Designing a minibinder for mugwort profilin-1

How can a small helical protein hold a surface where greasy side chains lie among charges and polar backbone groups? That is the problem posed by this patch of strands and loops on profilin-1 from Artemisia vulgaris. Nothing here has been made or tested; structures and outcomes alike are computed.

Target: SWQTYVDDHLMCDIEGTGQHLTSAAIFGTDGTVWAKSASFPEFKPNEIDAIIKEFNEAGQLAPTGLFLGGAKYMVIQGEAGAVIRGKKGAGGICIKKTGQAMVFGIYDEPVAPGQCNMVVERLGDYLLDQGM

Starting binder, 78 residues: MSRRERRRFEEEVARRREELRRRLEEAARARGEYGEHARFILEGIEELDPDEFDIFVRGFPAYVEEVLRRGREELRRQ

Computed backbone of the complex, before any changes:
């Protein structure tokens, strides 16, 4: 199930470090929630719509910020149509788009950005390999 | 990266951050849209570690320069 992907592959112990993402979710590219961790923030539809628009045309969120659950992230890196990475204090967000899904990971200290990116993008790449 | 190379990198980032900060602080005085963008970037870069700062400036050089330019234009009109 999609919930199993969130619980077992996103919220998992990161590489034996004892560390975990703060929250995670998988959305369809149409903005519908397929699964989310209990900790995932309460989001607004317009926040998800803005992320979808960013994947369709890069450069929309850099001037204004990426909002999710009322939190504001500075976009610091991305791959047009594929990945959005944002920062808020010592924490951040990574969103990986596939053909049909968007995989979200949110982290805080002591999780490093690269750890979050690896976990999120690994699942995204797996889904792409499966034709999703 | 050696300890010496890391120290040099961090020192270079510090210089570039200070230079960018000064330019953003000027643009941030503008009351319009690009002043708001400058204030957002200024607040954001203070939260970045050296590696994150380097990634950001390498990824968004055109956007940052546009904000600085348009912010200065807005300020001149005030």
């Amino acid at each position: 199930s999609w919930q199993t992907y969130v619980d077992d592959h996103l919220m998992c112990d990161i590489e034996g470090t004892g560390q975990h993402l703060t929250s995670a979710a998988i959305f369809g590219t149409d903005g519908t929630v397929w699964a989310k961790s209990a900790s995932f923030p309460e989001f607004k539809p317009n926040e998800i719509d803005a992320i979808i628009k960013e994947f369709n045309e890069a450069g929309q969120l850099a001037p204004t910020g990426l909002f999710l659950g009322g939190a504001k992230y500075m976009v610091i890196q991305g791959e047009a149509g594929a990945v959005i990475r944002g920062k808020k204090g010592a924490g951040g967000i990574c969103i990986k788009k596939t053909g049909q899904a968007m995989v979200f990971g949110i982290y805080d200290e002591p999780v490093a950005p690269g750890q979050c990116n690896m976990v999120v993008e690994r699942l995204g790449d797996y889904l792409l390999d499966q034709g999703m | 990266m050696s300890r010496r190379e890391r120290r040099r990198f961090e020192e270079e980032v510090a210089r570039r951050r200070e230079e960018l900060r000064r330019r953003l602080e000027e643009a941030a005085r503008a009351r319009g849209e690009y002043g708001e963008h400058a204030r957002f970037i200024l607040e954001g870069i203070e939260e970045l570690d050296p590696d994150e700062f380097d990634i950001f400036v390498r990824g968004f050089p055109a956007y940052v320069e546009e904000v600085l330019r348009r912010g200065r234009e807005e300020l001149r009109r005030q």

Each candidate changes the parent sequence, meaning the best binder so far.

1. Problem: Keep, cut or indifferent: methionine in place of His37? Solution: Keep; predicted binding improves. In the binder's second helix, histidine touches target Pro63 and hydrogen-bonds to its backbone. Methionine gives up the bond but retains the contact, perhaps suiting the nonpolar ring better. This becomes the parent sequence.

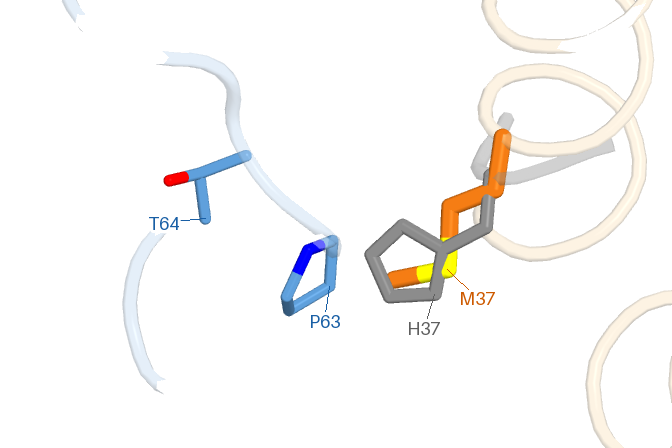
Methionine in place of His37 near target Pro63 and Thr64, with old side chains gray, new ones orange and target residues blue. In every panel, a dashed line is a polar contact in that particular model; a bond that most other predictions lack is treated as absent in the text.

2. Problem: True or false: serine in place of Met37, tyrosine in place of Ile45 and tryptophan in place of Tyr63 would outperform the parent sequence. Solution: False; predicted binding falls sharply. Little serine loses target Pro63, while tryptophan stays against target Ala62 and Pro63 without tyrosine's hydrogen bond to the Ala62 backbone. Position 45 only grazes target Met74 either way.

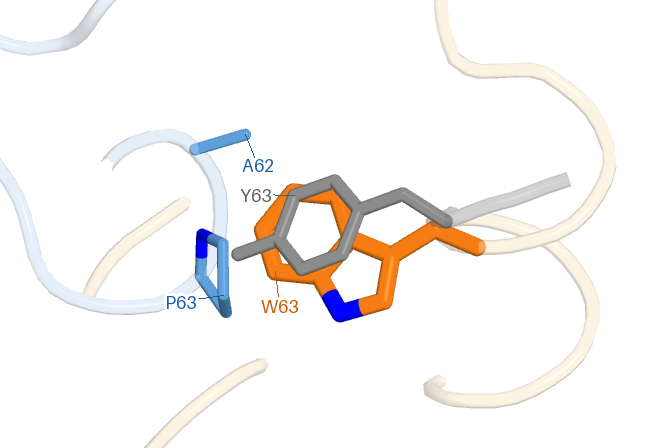
Tryptophan in place of Tyr63, beside target Ala62 and Pro63.

3. Problem: Do threonine in place of Ile45, methionine in place of Leu48 and glutamine in place of Glu52 weaken the interaction? Solution: Yes, severely in the model, which finds no reliable bound arrangement. The parent's loop residue Leu48 covers target Met74, Ile76 and Lys87, and its Glu52 forms a salt bridge with that lysine. Neutral glutamine cannot supply the charge, though any of the changes could be responsible.

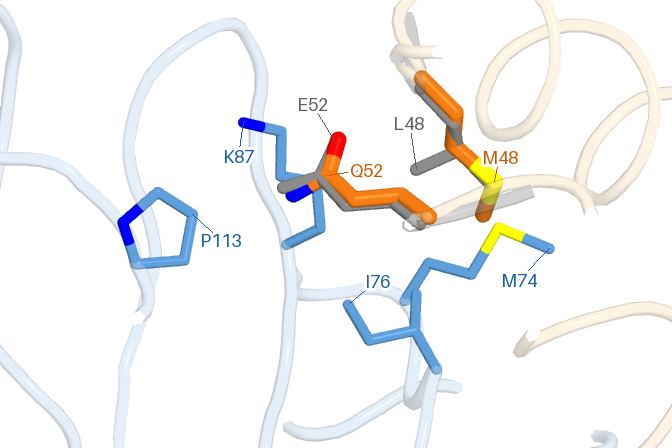
Glutamine in place of Glu52 and methionine in place of Leu48, near target Met74, Ile76 and Lys87.

4. Problem: What is the call on tyrosine in place of Met37, aspartate in place of Glu52 and valine in place of Phe60? Solution: Cut; predicted binding worsens. Tyrosine still meets target Pro63, and aspartate keeps the salt bridge but leaves target Ile76. Where the loop phenylalanine spans target Ala62, Val75 and Ile76, valine merely brushes Ile76, so thinner nonpolar coverage may contribute.

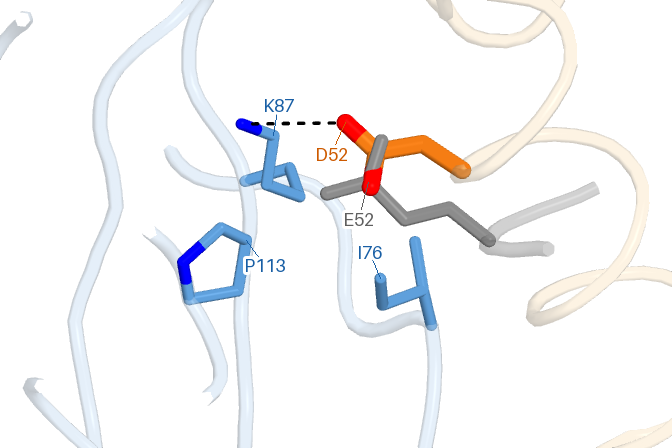
Aspartate in place of Glu52, near target Ile76 and Lys87.

5. Problem: True or false: leucine in place of Phe40, arginine in place of Glu47 and leucine in place of Phe56 would beat the parent sequence. Solution: False; the prediction is far poorer, with no dependable placement. In the parent, Phe40 lies across target Gly65, Lys72 and Met74, Glu47 meets target Gly89, and Phe56 meets target Ile76. Leucines may be too small to replace those rings.

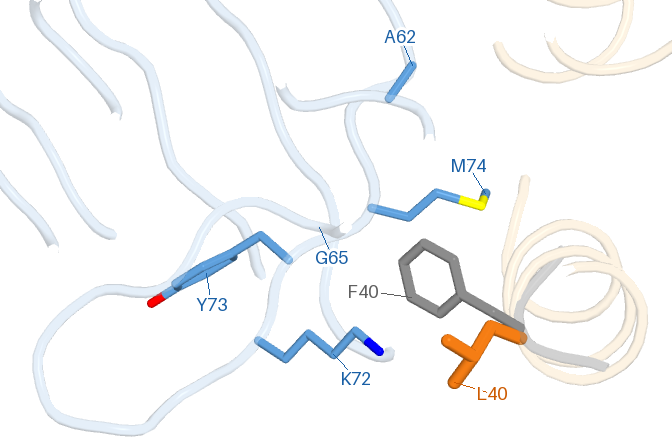
Leucine in place of Phe40, overlaid on the earlier design's pose near target Gly65, Lys72 and Met74.

6. Problem: Do aspartate in place of Glu47, glutamate in place of Leu48 and leucine in place of Glu52 loosen the interaction? Solution: Yes, greatly by prediction, and the binding geometry becomes uncertain. The changes plausibly put charge against greasy target Met74 and Ile76 while removing the existing partner of target Lys87.

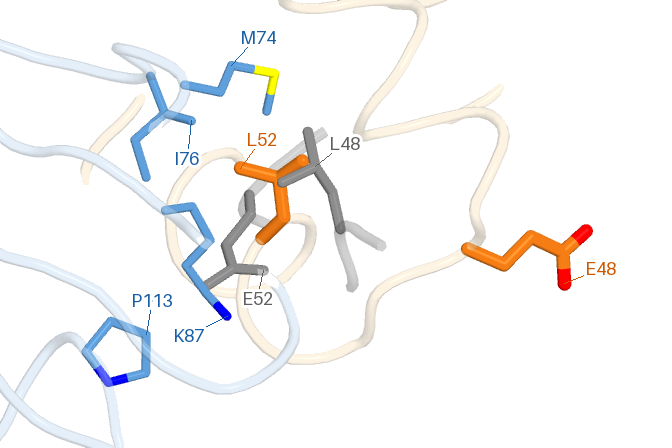
Leucine in place of Glu52 and glutamate in place of Leu48, near target Met74, Ile76 and Lys87.

7. Problem: Keep, cut or indifferent: arginine in place of Phe40, alanine in place of Glu52 and tyrosine in place of Phe56? Solution: Cut; modelled binding is much worse. Arginine leaves target Gly65, Lys72 and Met74 for Pro63 and Thr64, and alanine forfeits the salt bridge. Tyrosine adds contact with target Met74, apparently too little to compensate.

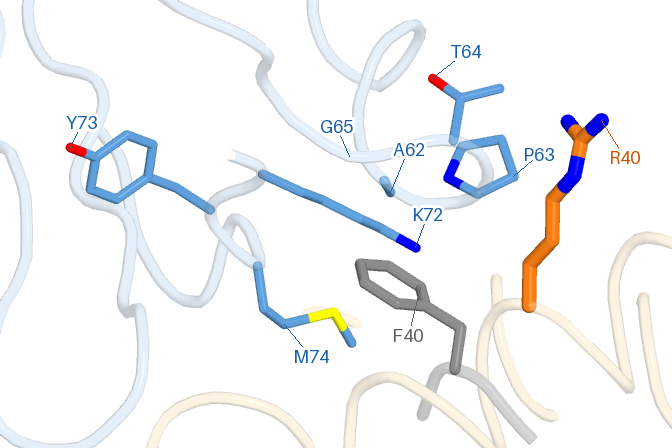
Arginine in place of Phe40, with target Pro63, Thr64, Gly65, Lys72 and Met74.

8. Problem: True or false: histidine in place of Phe60 would outperform the parent sequence. Solution: False; it is predicted to underperform. The smaller, more polar ring keeps target Ile76 but loses Ala62 and Val75, and binder Met37 slips off target Pro63. With these neighbors, phenylalanine seems the better fit.

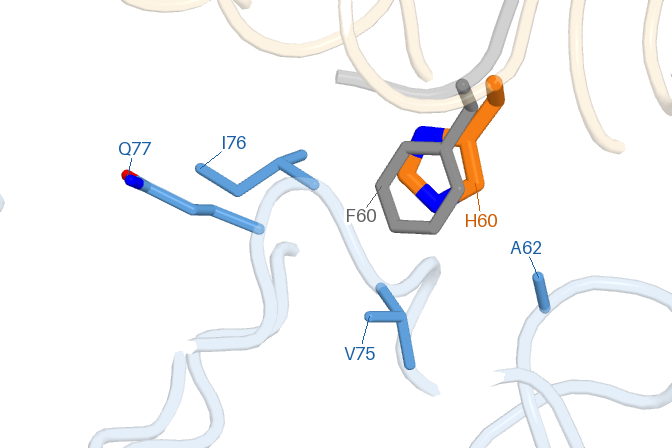
Histidine in place of Phe60, near target Ala62, Val75 and Ile76.

9. Problem: Does alanine in place of Leu48 weaken the interaction? Solution: Yes; predicted binding drops steeply, leaving no trustworthy pose. This lone change suggests that leucine's bulk over target Met74, Ile76 and Lys87 is important, and a methyl group cannot replace it.

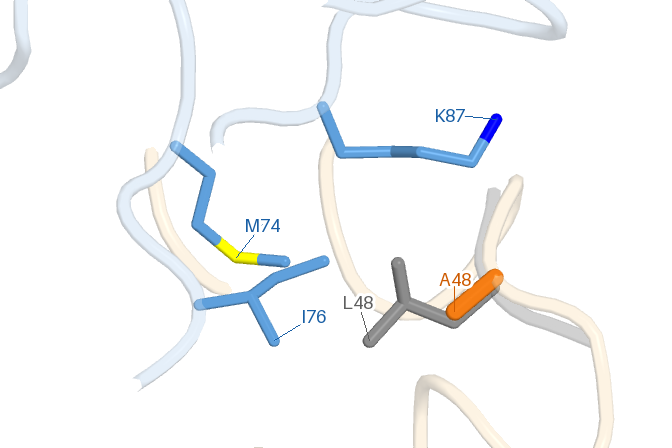
Alanine in place of Leu48, with target Met74, Ile76 and Lys87.

10. Problem: What is the call on aspartate in place of Glu52, asparagine in place of Gly59 and arginine in place of Glu66? Solution: Keep; computed binding improves. Along the third helix, aspartate preserves the salt bridge and target Ile76 contact, asparagine newly reaches target Gln77, and binder Ile55 gains target Ile76. Arg66 makes no lasting contact. The credit cannot be divided, and all three enter the parent sequence.

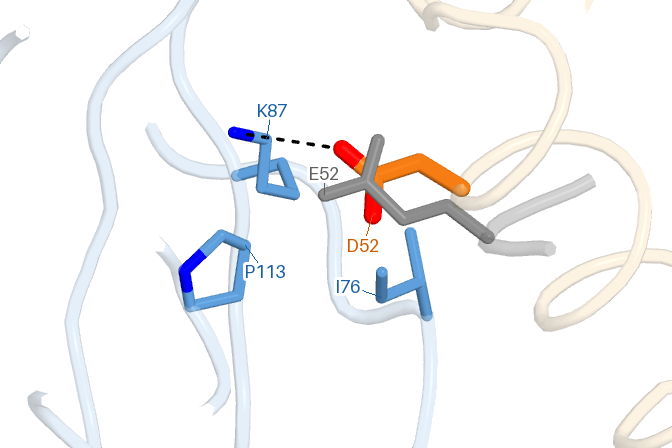
Aspartate in place of Glu52, beside target Ile76 and Lys87.

11. Problem: True or false: proline in place of Ile45, aspartate in place of Glu47 and aspartate in place of Asn59 would beat the parent sequence. Solution: False; the candidate is predicted to do far worse and has no convincing docked position. Proline may disrupt the second helix, and shorter aspartate may miss Glu47's hydrogen bond to the target's Gly89 backbone.

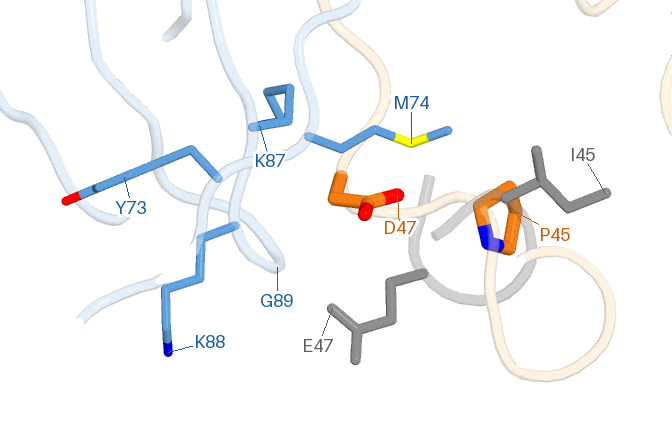
Aspartate in place of Glu47 and proline in place of Ile45, overlaid on the earlier design's pose near target Met74 and Gly89.

12. Problem: Do methionine in place of Ile55, histidine in place of Phe60 and valine in place of Tyr63 weaken the interaction? Solution: No, it tightens in the model. Methionine retains target Ile76 and Gln77, while histidine keeps only target Ala62 and valine only target Pro63. Elsewhere, binder Met37 gains target Thr64, binder Ile41 reaches target Pro63, and binder Asn59 hydrogen-bonds to the target's Ile76 backbone. Histidine alone hurts in candidate 8, so its effect probably depends on its neighbors. All three carry forward.

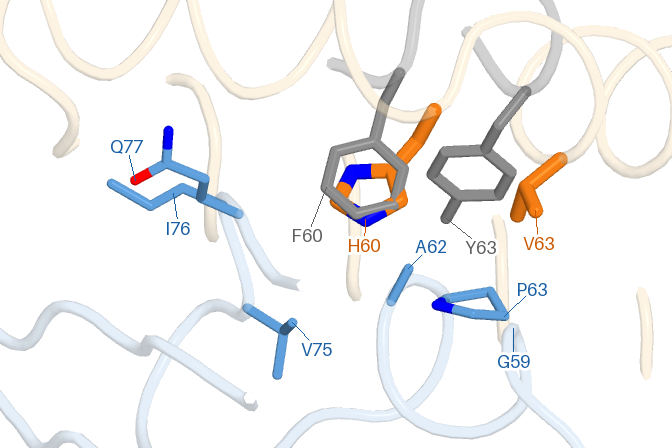
Histidine in place of Phe60 and valine in place of Tyr63, near target Ala62, Pro63 and Ile76.

13. Problem: Keep, cut or indifferent: glutamate in place of Met37, asparagine in place of Ile41 and phenylalanine in place of Leu48? Solution: Cut; expected binding is far weaker, with no credible pose. Polar groups replace the nonpolar cover on target Pro63, and phenylalanine may crowd target Met74 and Ile76.

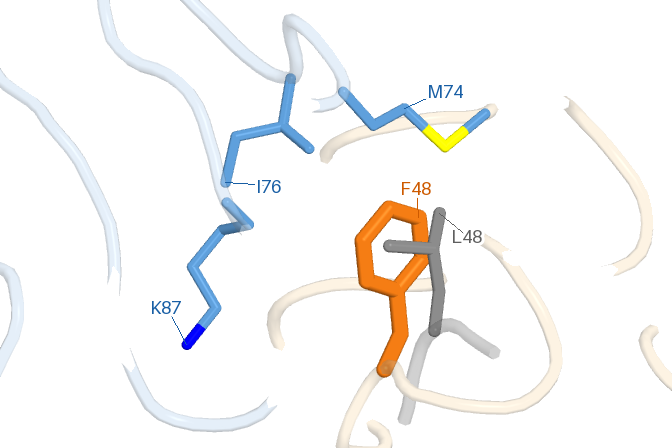
Phenylalanine in place of Leu48, with target Met74, Ile76 and Lys87.

14. Problem: True or false: valine in place of Arg17, glutamate in place of Asp51 and arginine in place of Leu75 would outperform the parent sequence. Solution: False; they roughly tie in the prediction. None of these helical positions holds the target before or after, and contacts shuffled elsewhere bring no clear advantage. The parent stays.

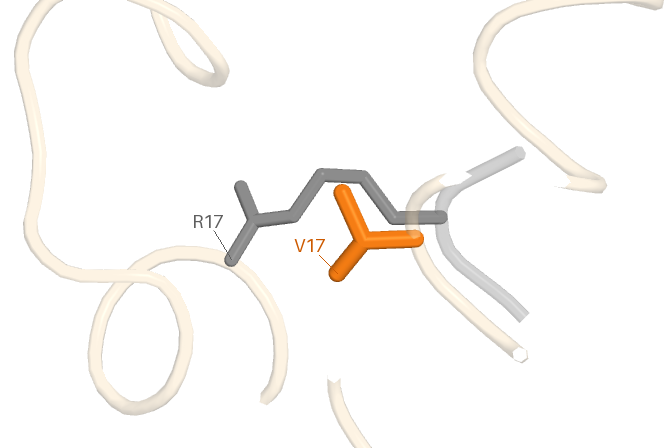
Valine in place of Arg17, with no target residue near enough to draw.

15. Problem: Do threonine in place of Phe40, tyrosine in place of Glu43 and isoleucine in place of His60 weaken the interaction? Solution: Yes, predicted binding declines. Threonine keeps target Pro63 and Thr64 but loses Gly65, Lys72 and Met74, and tyrosine finds no steady partner. Isoleucine adds target Val75 and Ile76, yet binder Asn59 loses its backbone hydrogen bond.

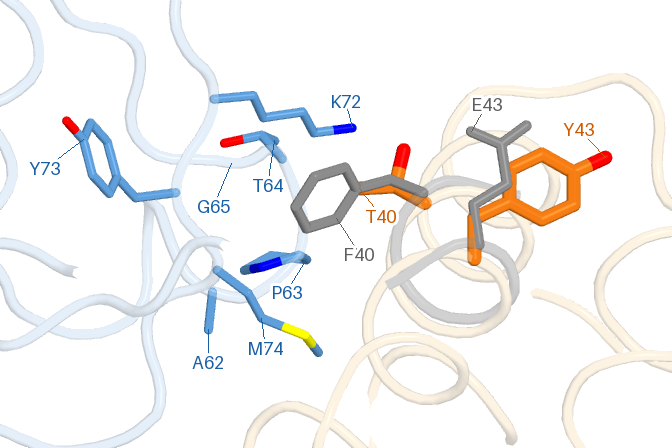
Threonine in place of Phe40 and tyrosine in place of Glu43, near target Pro63, Lys72 and Met74.

16. Problem: What is the call on tryptophan in place of Phe56? Solution: Indifferent; predicted binding is about level. Both rings rest on target Met74 and Ile76. Tryptophan adds a hydrogen bond to the target's Val75 backbone, but binder Asp52 leaves target Ile76, perhaps offsetting it. Phenylalanine stays.

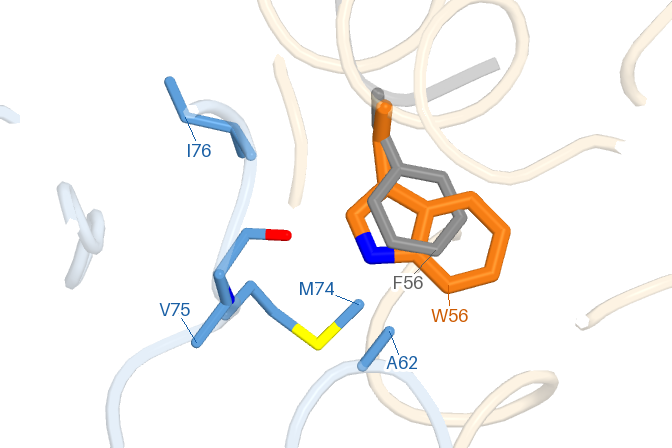
Tryptophan in place of Phe56, beside target Met74, Val75 and Ile76.

Candidate 12 is the overall best, with a confidently modelled interface and far better predicted binding than the start.

Final binder: MSRRERRRFEEEVARRREELRRRLEEAARARGEYGEMARFILEGIEELDPDDFDMFVRNHPAVVERVLRRGREELRRQ

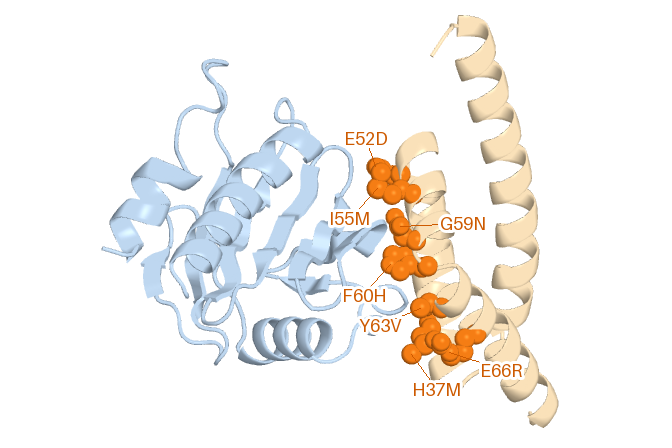
The final complex, with the target pale blue, the binder pale orange and side chains that differ from the start as orange spheres.

What does this target want? The predictions favor nonpolar cover for target Met74 and Ile76 from binder Leu48, Met55 and an aromatic ring at 56, with Phe40 extending toward target Gly65 and Lys72. They favor nonpolar binder Met37, Ile41 and Val63 around target Pro63, an acid at binder 52 for target Lys87, and binder Asn59 against the target's Ile76 backbone. Binder position 60 depends on context. They disfavor shrinking Leu48 and, on the less direct evidence of combined changes, replacing Phe40, neutralizing position 52 or putting charge on the nonpolar patches.